Student: The target is the NADPH-dependent FMN reductase from Tessaracoccus: MALKLIVTSTRDSRVGDAIAQRIAPAIAEGAGREVEVLDLVDVNLPLSLEPQMPSLGNYQHATTKAWAETVASADGFVFLTPEYNGFFTAAAKNAVDTVYAEWGGKPAAIVGYGFAGANRAVPMLAQLLTNVNLEVAESSVQMPFGEALGEEGLDIDALVAPHIDALRALGAQLA

The starting nanobody, numbered sequentially like the target, is: QVQLQESGGGLVQAGGSLRLSCAASGNTYSIDSLGWYRQAPGKEREFVAAIDRGGSTTYADSVKGRFTISRDNAKNTVYLQMNSLKPEDTAVYYCASDLTKYWGQGTQVTVSS

In silico complex, binder last:
Amino acid sequence: MALKLIVTSTRDSRVGDAIAQRIAPAIAEGAGREVEVLDLVDVNLPLSLEPQMPSLGNYQHATTKAWAETVASADGFVFLTPEYNGFFTAAAKNAVDTVYAEWGGKPAAIVGYGFAGANRAVPMLAQLLTNVNLEVAESSVQMPFGEALGEEGLDIDALVAPHIDALRALGAQLA
Amino acid sequence: QVQLQESGGGLVQAGGSLRLSCAASGNTYSIDSLGWYRQAPGKEREFVAAIDRGGSTTYADSVKGRFTISRDNAKNTVYLQMNSLKPEDTAVYYCASDLTKYWGQGTQVTVSS
Repeated sequence: MALKLIVTSTRDSRVGDAIAQRIAPAIAEGAGREVEVLDLVDVNLPLSLEPQMPSLGNYQHATTKAWAETVASADGFVFLTPEYNGFFTAAAKNAVDTVYAEWGGKPAAIVGYGFAGANRAVPMLAQLLTNVNLEVAESSVQMPFGEALGEEGLDIDALVAPHIDALRALGAQLA
Repeated sequence: QVQLQESGGGLVQAGGSLRLSCAASGNTYSIDSLGWYRQAPGKEREFVAAIDRGGSTTYADSVKGRFTISRDNAKNTVYLQMNSLKPEDTAVYYCASDLTKYWGQGTQVTVSS
């Protein structure tokens, strides 16, 4: 069974998809299992139109049911988030809000990035994930841009390299 | 497209102060964070400070306690208040966005001893 690495940034000029490609191998190595990248751009969830609270488990819409199946199929999660307005992304919030029971009892971890490594978004997302009964790892990985950001853009290898050991350790927490 | 324009640089004596501005224009809906980098002659560009739209700040160790970053969201402008300036702070200061490809033209800060 596989872990899902969820790319939560969705804007046109995002870097989260490239970051996911670089961190997934380290997480997989640490966990001793496959990590599948799950990009919320591709999932393309609408804002939920469910008539009942997700905790009741009575999903009516095909998009909700498909997302529920995807979440249920995962053994654990890594959420990859930038920081927008001091918080995690709207897409991450929507993805978590769309289903409920399918999250419960599974391990989760968070990787944040940005000028400050998403230092406010990461703890806020951890609270959200705990509220849906995910077992959130005690530590996260936070990757500040630092000198990885240059004239030609963000150097993904330079961004990730200082954190490889932490990413392996994060993967081990999800084993 | 986003444009970043720095201003406020100049010549100042050691111990003095300057305030830099970075005004963002264009499609700024996508910008959450703006940051300052600097590059001294013959050195690599280094991070100075950053602030996000909600006001969370980060500083390089070399400037903590002396520099303060702030923002005016209504003007899409970020400010860098630089106090207790040292000759080592002499550099071109660049504004960058979290969109990672937008940089300003730079503003020169020169601190004389």

Tutor: All structures and binding effects here are a model's plausible estimates, not measurements.

Student: What happens with serine 56 to tyrosine and aspartate 98 to glutamate?

Tutor: The pair comes out behind in the prediction. In CDR2, Ser56 hydrogen-bonds to target Asn119 and Arg120; in CDR3, Asp98 forms a salt bridge with target Arg11. Both replacements are longer, but the variant has no reliable placement to show which matters.

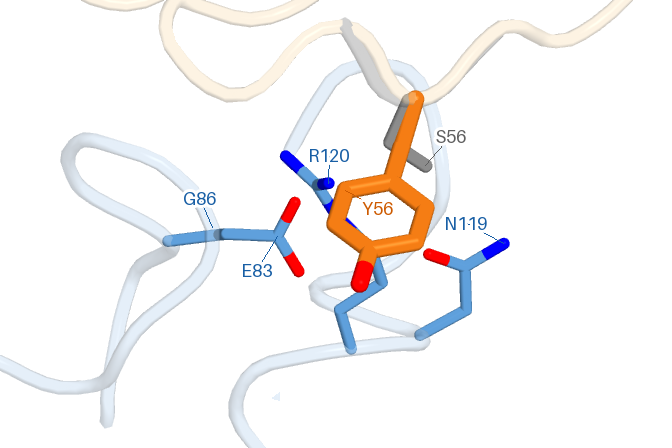
Serine 56 to tyrosine, overlaid on the earlier pose near target Asn119 and Arg120, with the old side chain gray, the new orange and target residues blue. In every panel, a dashed line is a polar contact in that particular model; the description keeps to bonds found in a majority of the models.

Student: And threonine 58 to phenylalanine?

Tutor: It falls behind too. Thr58, in CDR2, rests against target Ala116. The substitution trades a hydroxyl for a bulky ring, and the binding arrangement becomes uncertain.

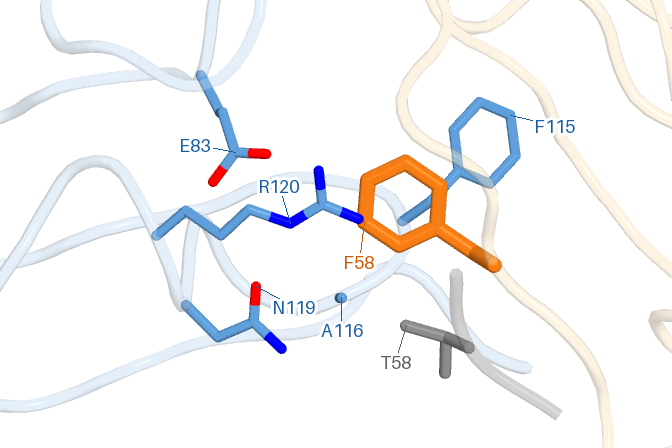
Threonine 58 to phenylalanine, near target Phe115 and Ala116.

Student: What about aspartate 32 to isoleucine with threonine 58 to leucine?

Tutor: The prediction puts them far behind. Asp32, in CDR1, hydrogen-bonds to the backbone of target Asn85, which isoleucine's side chain cannot do. Leucine also removes the hydroxyl beside target Ala116. No dependable pose emerges.

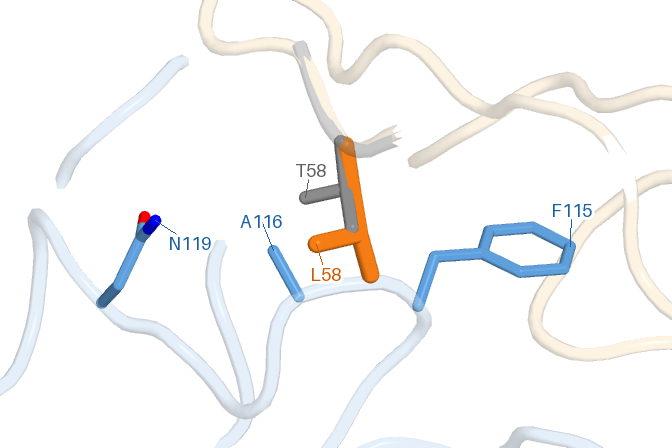
Threonine 58 to leucine, overlaid on the earlier pose near target Ala116.

Student: How does leucine 99 to valine fare?

Tutor: It lands far behind. Leu99, in CDR3, only grazes target Arg11 and Ser13, yet shortening it leaves the docking uncertain. Such faint contacts don't explain the drop.

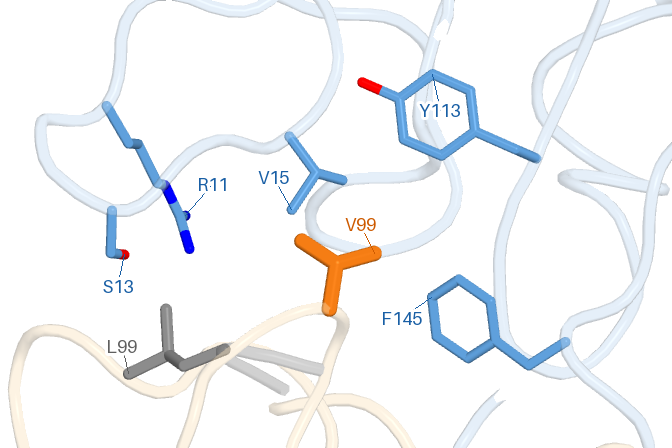
Leucine 99 to valine, near target Arg11 and Ser13.

Student: Glycine 35 to arginine, with threonine 100 to isoleucine?

Tutor: That variant trails badly. Gly35, in CDR1, brushes target Phe115, while Thr100, in CDR3, lies against target Phe145, Leu149 and Leu154. Arginine may crowd this nonpolar surface, but without a trustworthy pose that remains a guess.

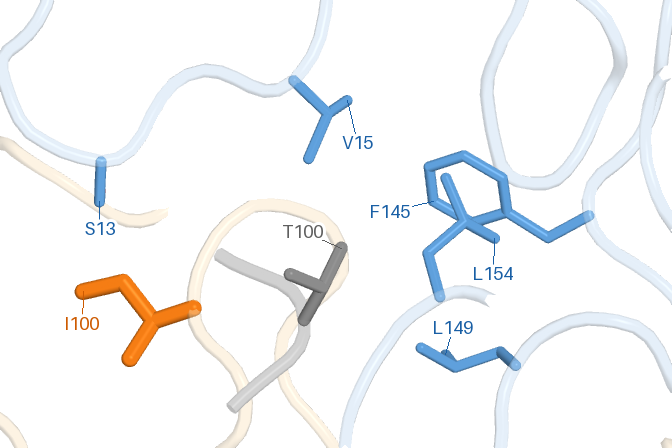
Threonine 100 to isoleucine, overlaid on the earlier pose near target Phe145, Leu149 and Leu154.

Student: Suppose the trial is tyrosine 29 to phenylalanine plus serine 56 to tyrosine?

Tutor: It comes out ahead in the prediction and becomes the template. Binder Tyr56 keeps the hydrogen bond to target Asn119 and loses the one to Arg120, but lies against both, supplying a broad surface as well as a hydroxyl. CDR1 position 29 makes no lasting contact before or after. Tyr56 also appeared in a losing pair, so context seems to matter.

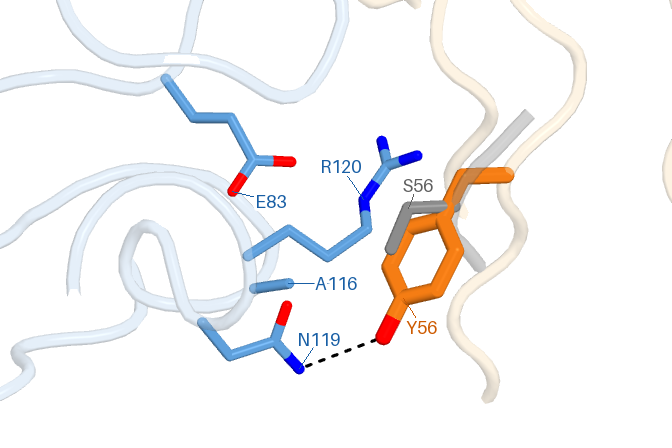
Serine 56 to tyrosine, beside target Asn119 and Arg120.

Student: Next, serine 97 to aspartate and leucine 99 to proline?

Tutor: These finish well behind the template, with no settled pose. Binder Ser97 skims target Phe115 and Leu149, unpromising neighbors for a charge. Leu99 now leans on target Ser13, and proline could distort CDR3.

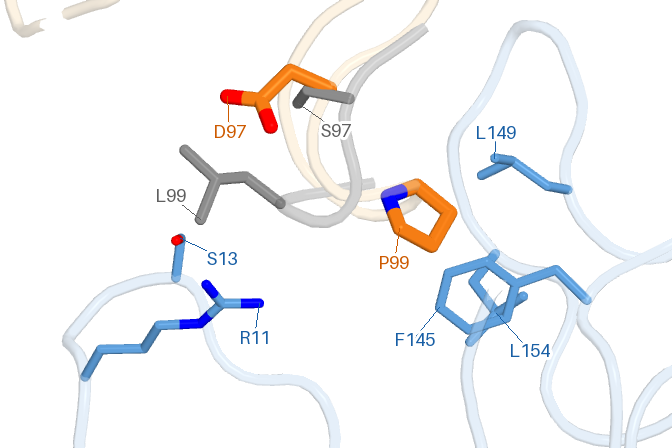
Serine 97 to aspartate and leucine 99 to proline, overlaid on the earlier pose near target Ser13 and Leu149.

Student: And aspartate 98 to glutamate with leucine 99 to tyrosine?

Tutor: The prediction places them ahead, and both carry forward. Binder Glu98 keeps aspartate's contact with target Phe115, hydrogen-bonds to its backbone and reaches Gly114 and Phe145. Tyr99 moves from target Ser13 to Pro82, Tyr84, Tyr113, Gly114 and Phe145, hydrogen-bonding to the backbones of Glu83 and Tyr113. The longer side chains seem to fit this aromatic patch together, although CDR1 loses some contacts.

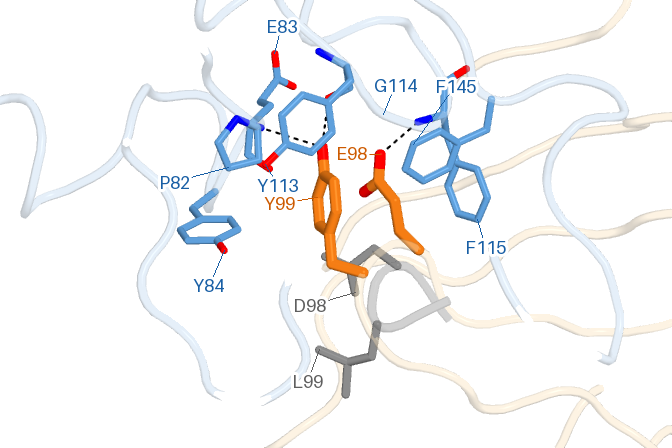
Aspartate 98 to glutamate and leucine 99 to tyrosine, among target Tyr84, Tyr113, Phe115 and Phe145.

Student: What of alanine 96 to proline and tyrosine 99 to lysine?

Tutor: They drop far behind, and the placement is unreliable. Lysine replaces the binder's well-surrounded ring with a flexible, charged chain. Ala96 only brushes target Phe115 and Leu149, but proline could strain the base of CDR3.

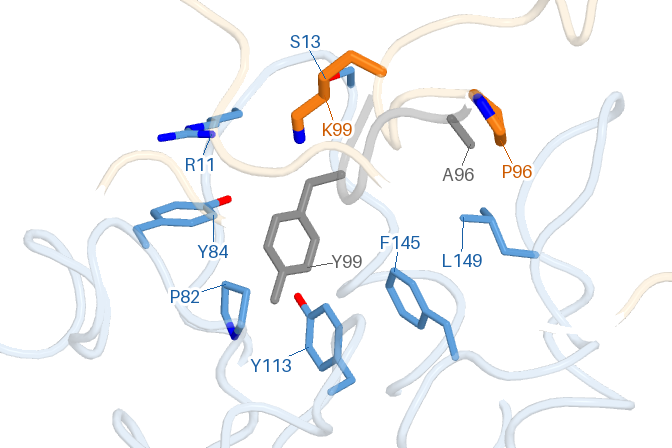
Alanine 96 to proline and tyrosine 99 to lysine, overlaid on the earlier pose near target Tyr113, Phe145 and Leu149.

Student: Aspartate 32 to threonine, together with tyrosine 56 to histidine?

Tutor: This trial ends far behind. Binder His56 still meets target Arg120 but loses the hydrogen bond to Asn119, perhaps through shorter reach. Position 32 stays marginal, grazing target Asn85 but no longer Tyr84. Binder Asp52 also approaches target Glu83, a like charge.

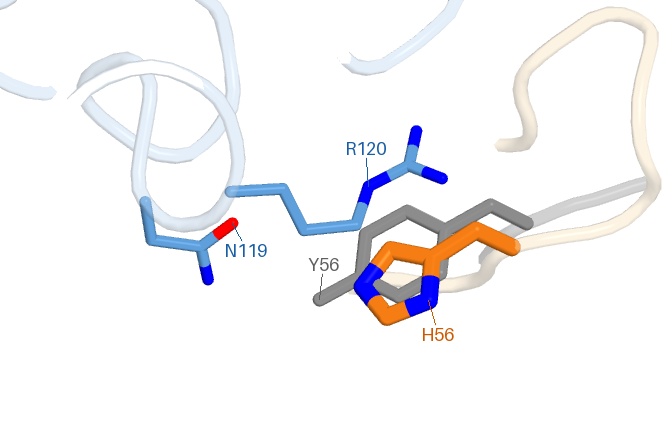
Tyrosine 56 to histidine, beside target Asn119 and Arg120.

Student: How about serine 33 to valine and serine 97 to isoleucine?

Tutor: The prediction leaves them a long way behind, without a credible pose. Ser33, in CDR1, sits against target Phe115, and Ser97 skims it. Branched side chains may be too bulky there.

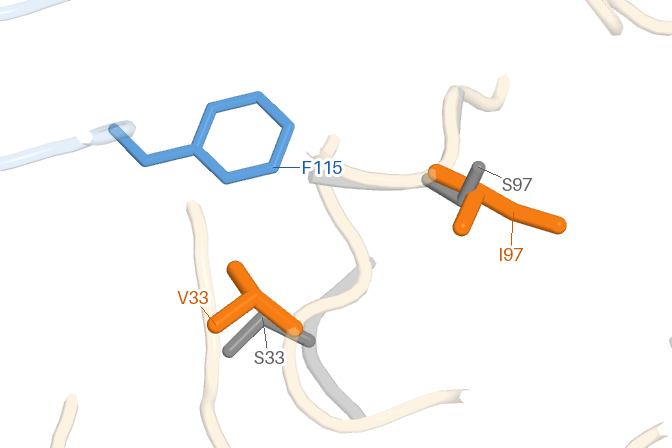
Serine 33 to valine and serine 97 to isoleucine, near target Phe115.

Student: And threonine 58 to tyrosine?

Tutor: It pulls ahead and joins the template. Binder Tyr58 keeps the contact with target Ala116 and adds Phe115, plausibly a favorable meeting of rings. Phenylalanine lost here, but on an earlier template, so either the hydroxyl or the changed surroundings could explain the difference.

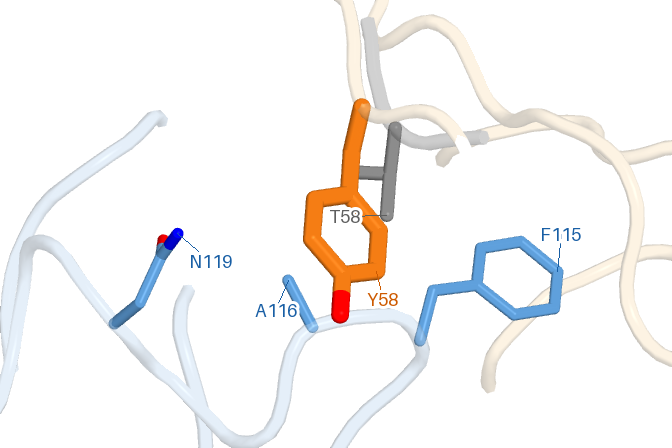
Threonine 58 to tyrosine, beside target Phe115 and Ala116.

Student: What does serine 97 to tyrosine do alongside lysine 101 to isoleucine?

Tutor: The combination comes out far behind. In CDR3, Ile101 gains contacts that lysine lacked, with target Leu149 and Gly150, including a hydrogen bond between backbones. However, Tyr97 loses serine's light contacts, and framework Tyr37 leaves target Phe115. New contacts may not compensate for disturbing established ones.

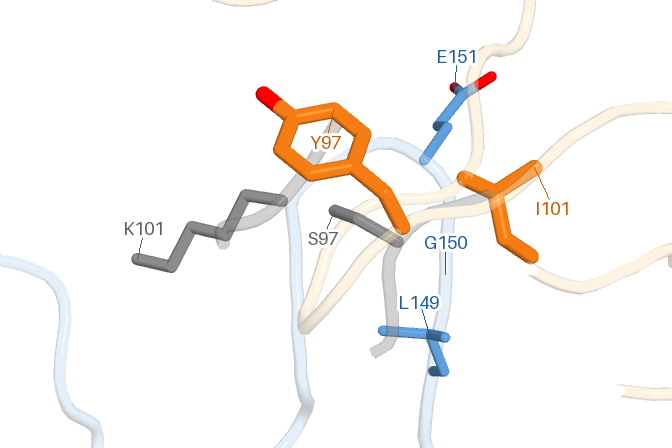
Serine 97 to tyrosine and lysine 101 to isoleucine near target Leu149 and Gly150, with the old binder overlaid on the new pose.

Student: Serine 33 to alanine, with threonine 100 to glycine?

Tutor: These move ahead, giving a new template. Binder Ala33 still rests on target Phe115, without the hydroxyl. Position 100 shifts from grazing target Ser13 to grazing the loop around Leu149 and Gly150. Framework Phe47 gains contact with target Gly146 and a backbone hydrogen bond to Glu147. Smaller residues may let the surfaces settle together.

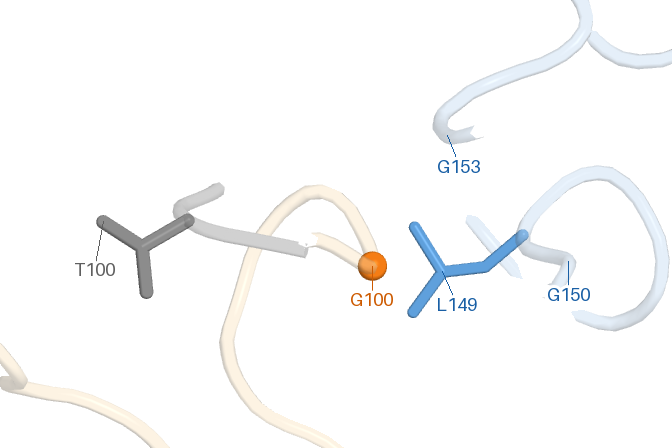
Threonine 100 to glycine near target Leu149, Gly150 and Gly153, with the old binder overlaid on the new pose.

Student: And threonine 57 to alanine with lysine 101 to glycine?

Tutor: They come out ahead in the prediction and are kept. Neither position, in CDR2 and CDR3 respectively, touches the target steadily before or after. Binder Glu98 regains its hydrogen bond to the backbone of target Phe115, while Tyr99 loses contact with target Val15. Any benefit is presumably indirect.

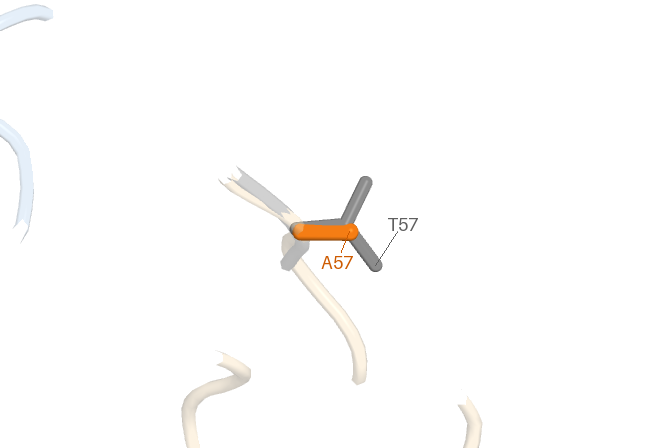
Threonine 57 to alanine, with no target residue close enough to draw.

Student: Which design is best overall?

Tutor: That one, far ahead of the start and with a confidently predicted interface: QVQLQESGGGLVQAGGSLRLSCAASGNTFSIDALGWYRQAPGKEREFVAAIDRGGYAYYADSVKGRFTISRDNAKNTVYLQMNSLKPEDTAVYYCASEYGGYWGQGTQVTVSS

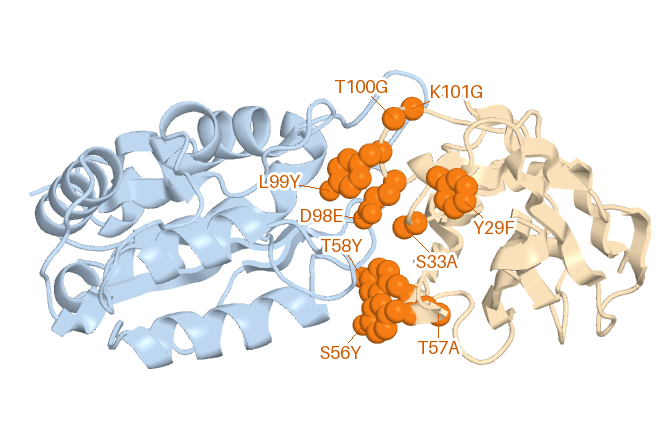
The final complex, with the target pale blue, the binder pale orange and changed side chains as orange spheres.

Student: So what does this target want from a binder?

Tutor: The predictions favor surrounding target Phe115 with aromatic binder residues, Tyr37, Phe47 and Tyr58, and small ones, Ala33 and Ala50. Framework Tyr37, Arg45, Phe47 and Trp103 hold the target loop from Gly146 to Glu151, with hydrogen bonds to its backbone. Binder Tyr56 offers a ring and hydroxyl to target Asn119 and Arg120, and Asp52 forms a salt bridge with Arg120, despite nearby Glu83.

In CDR3, they favor Glu98 reaching the backbone of target Phe115, Tyr99 against target Phe145, its only remaining firm contact, and glycines at 100 and 101. They argue against bulk at binder positions 33, 35 and 97, proline at 96 or 99, valine or lysine at 99, and histidine at 56. Most of these substitutions came in pairs, so their individual effects remain uncertain.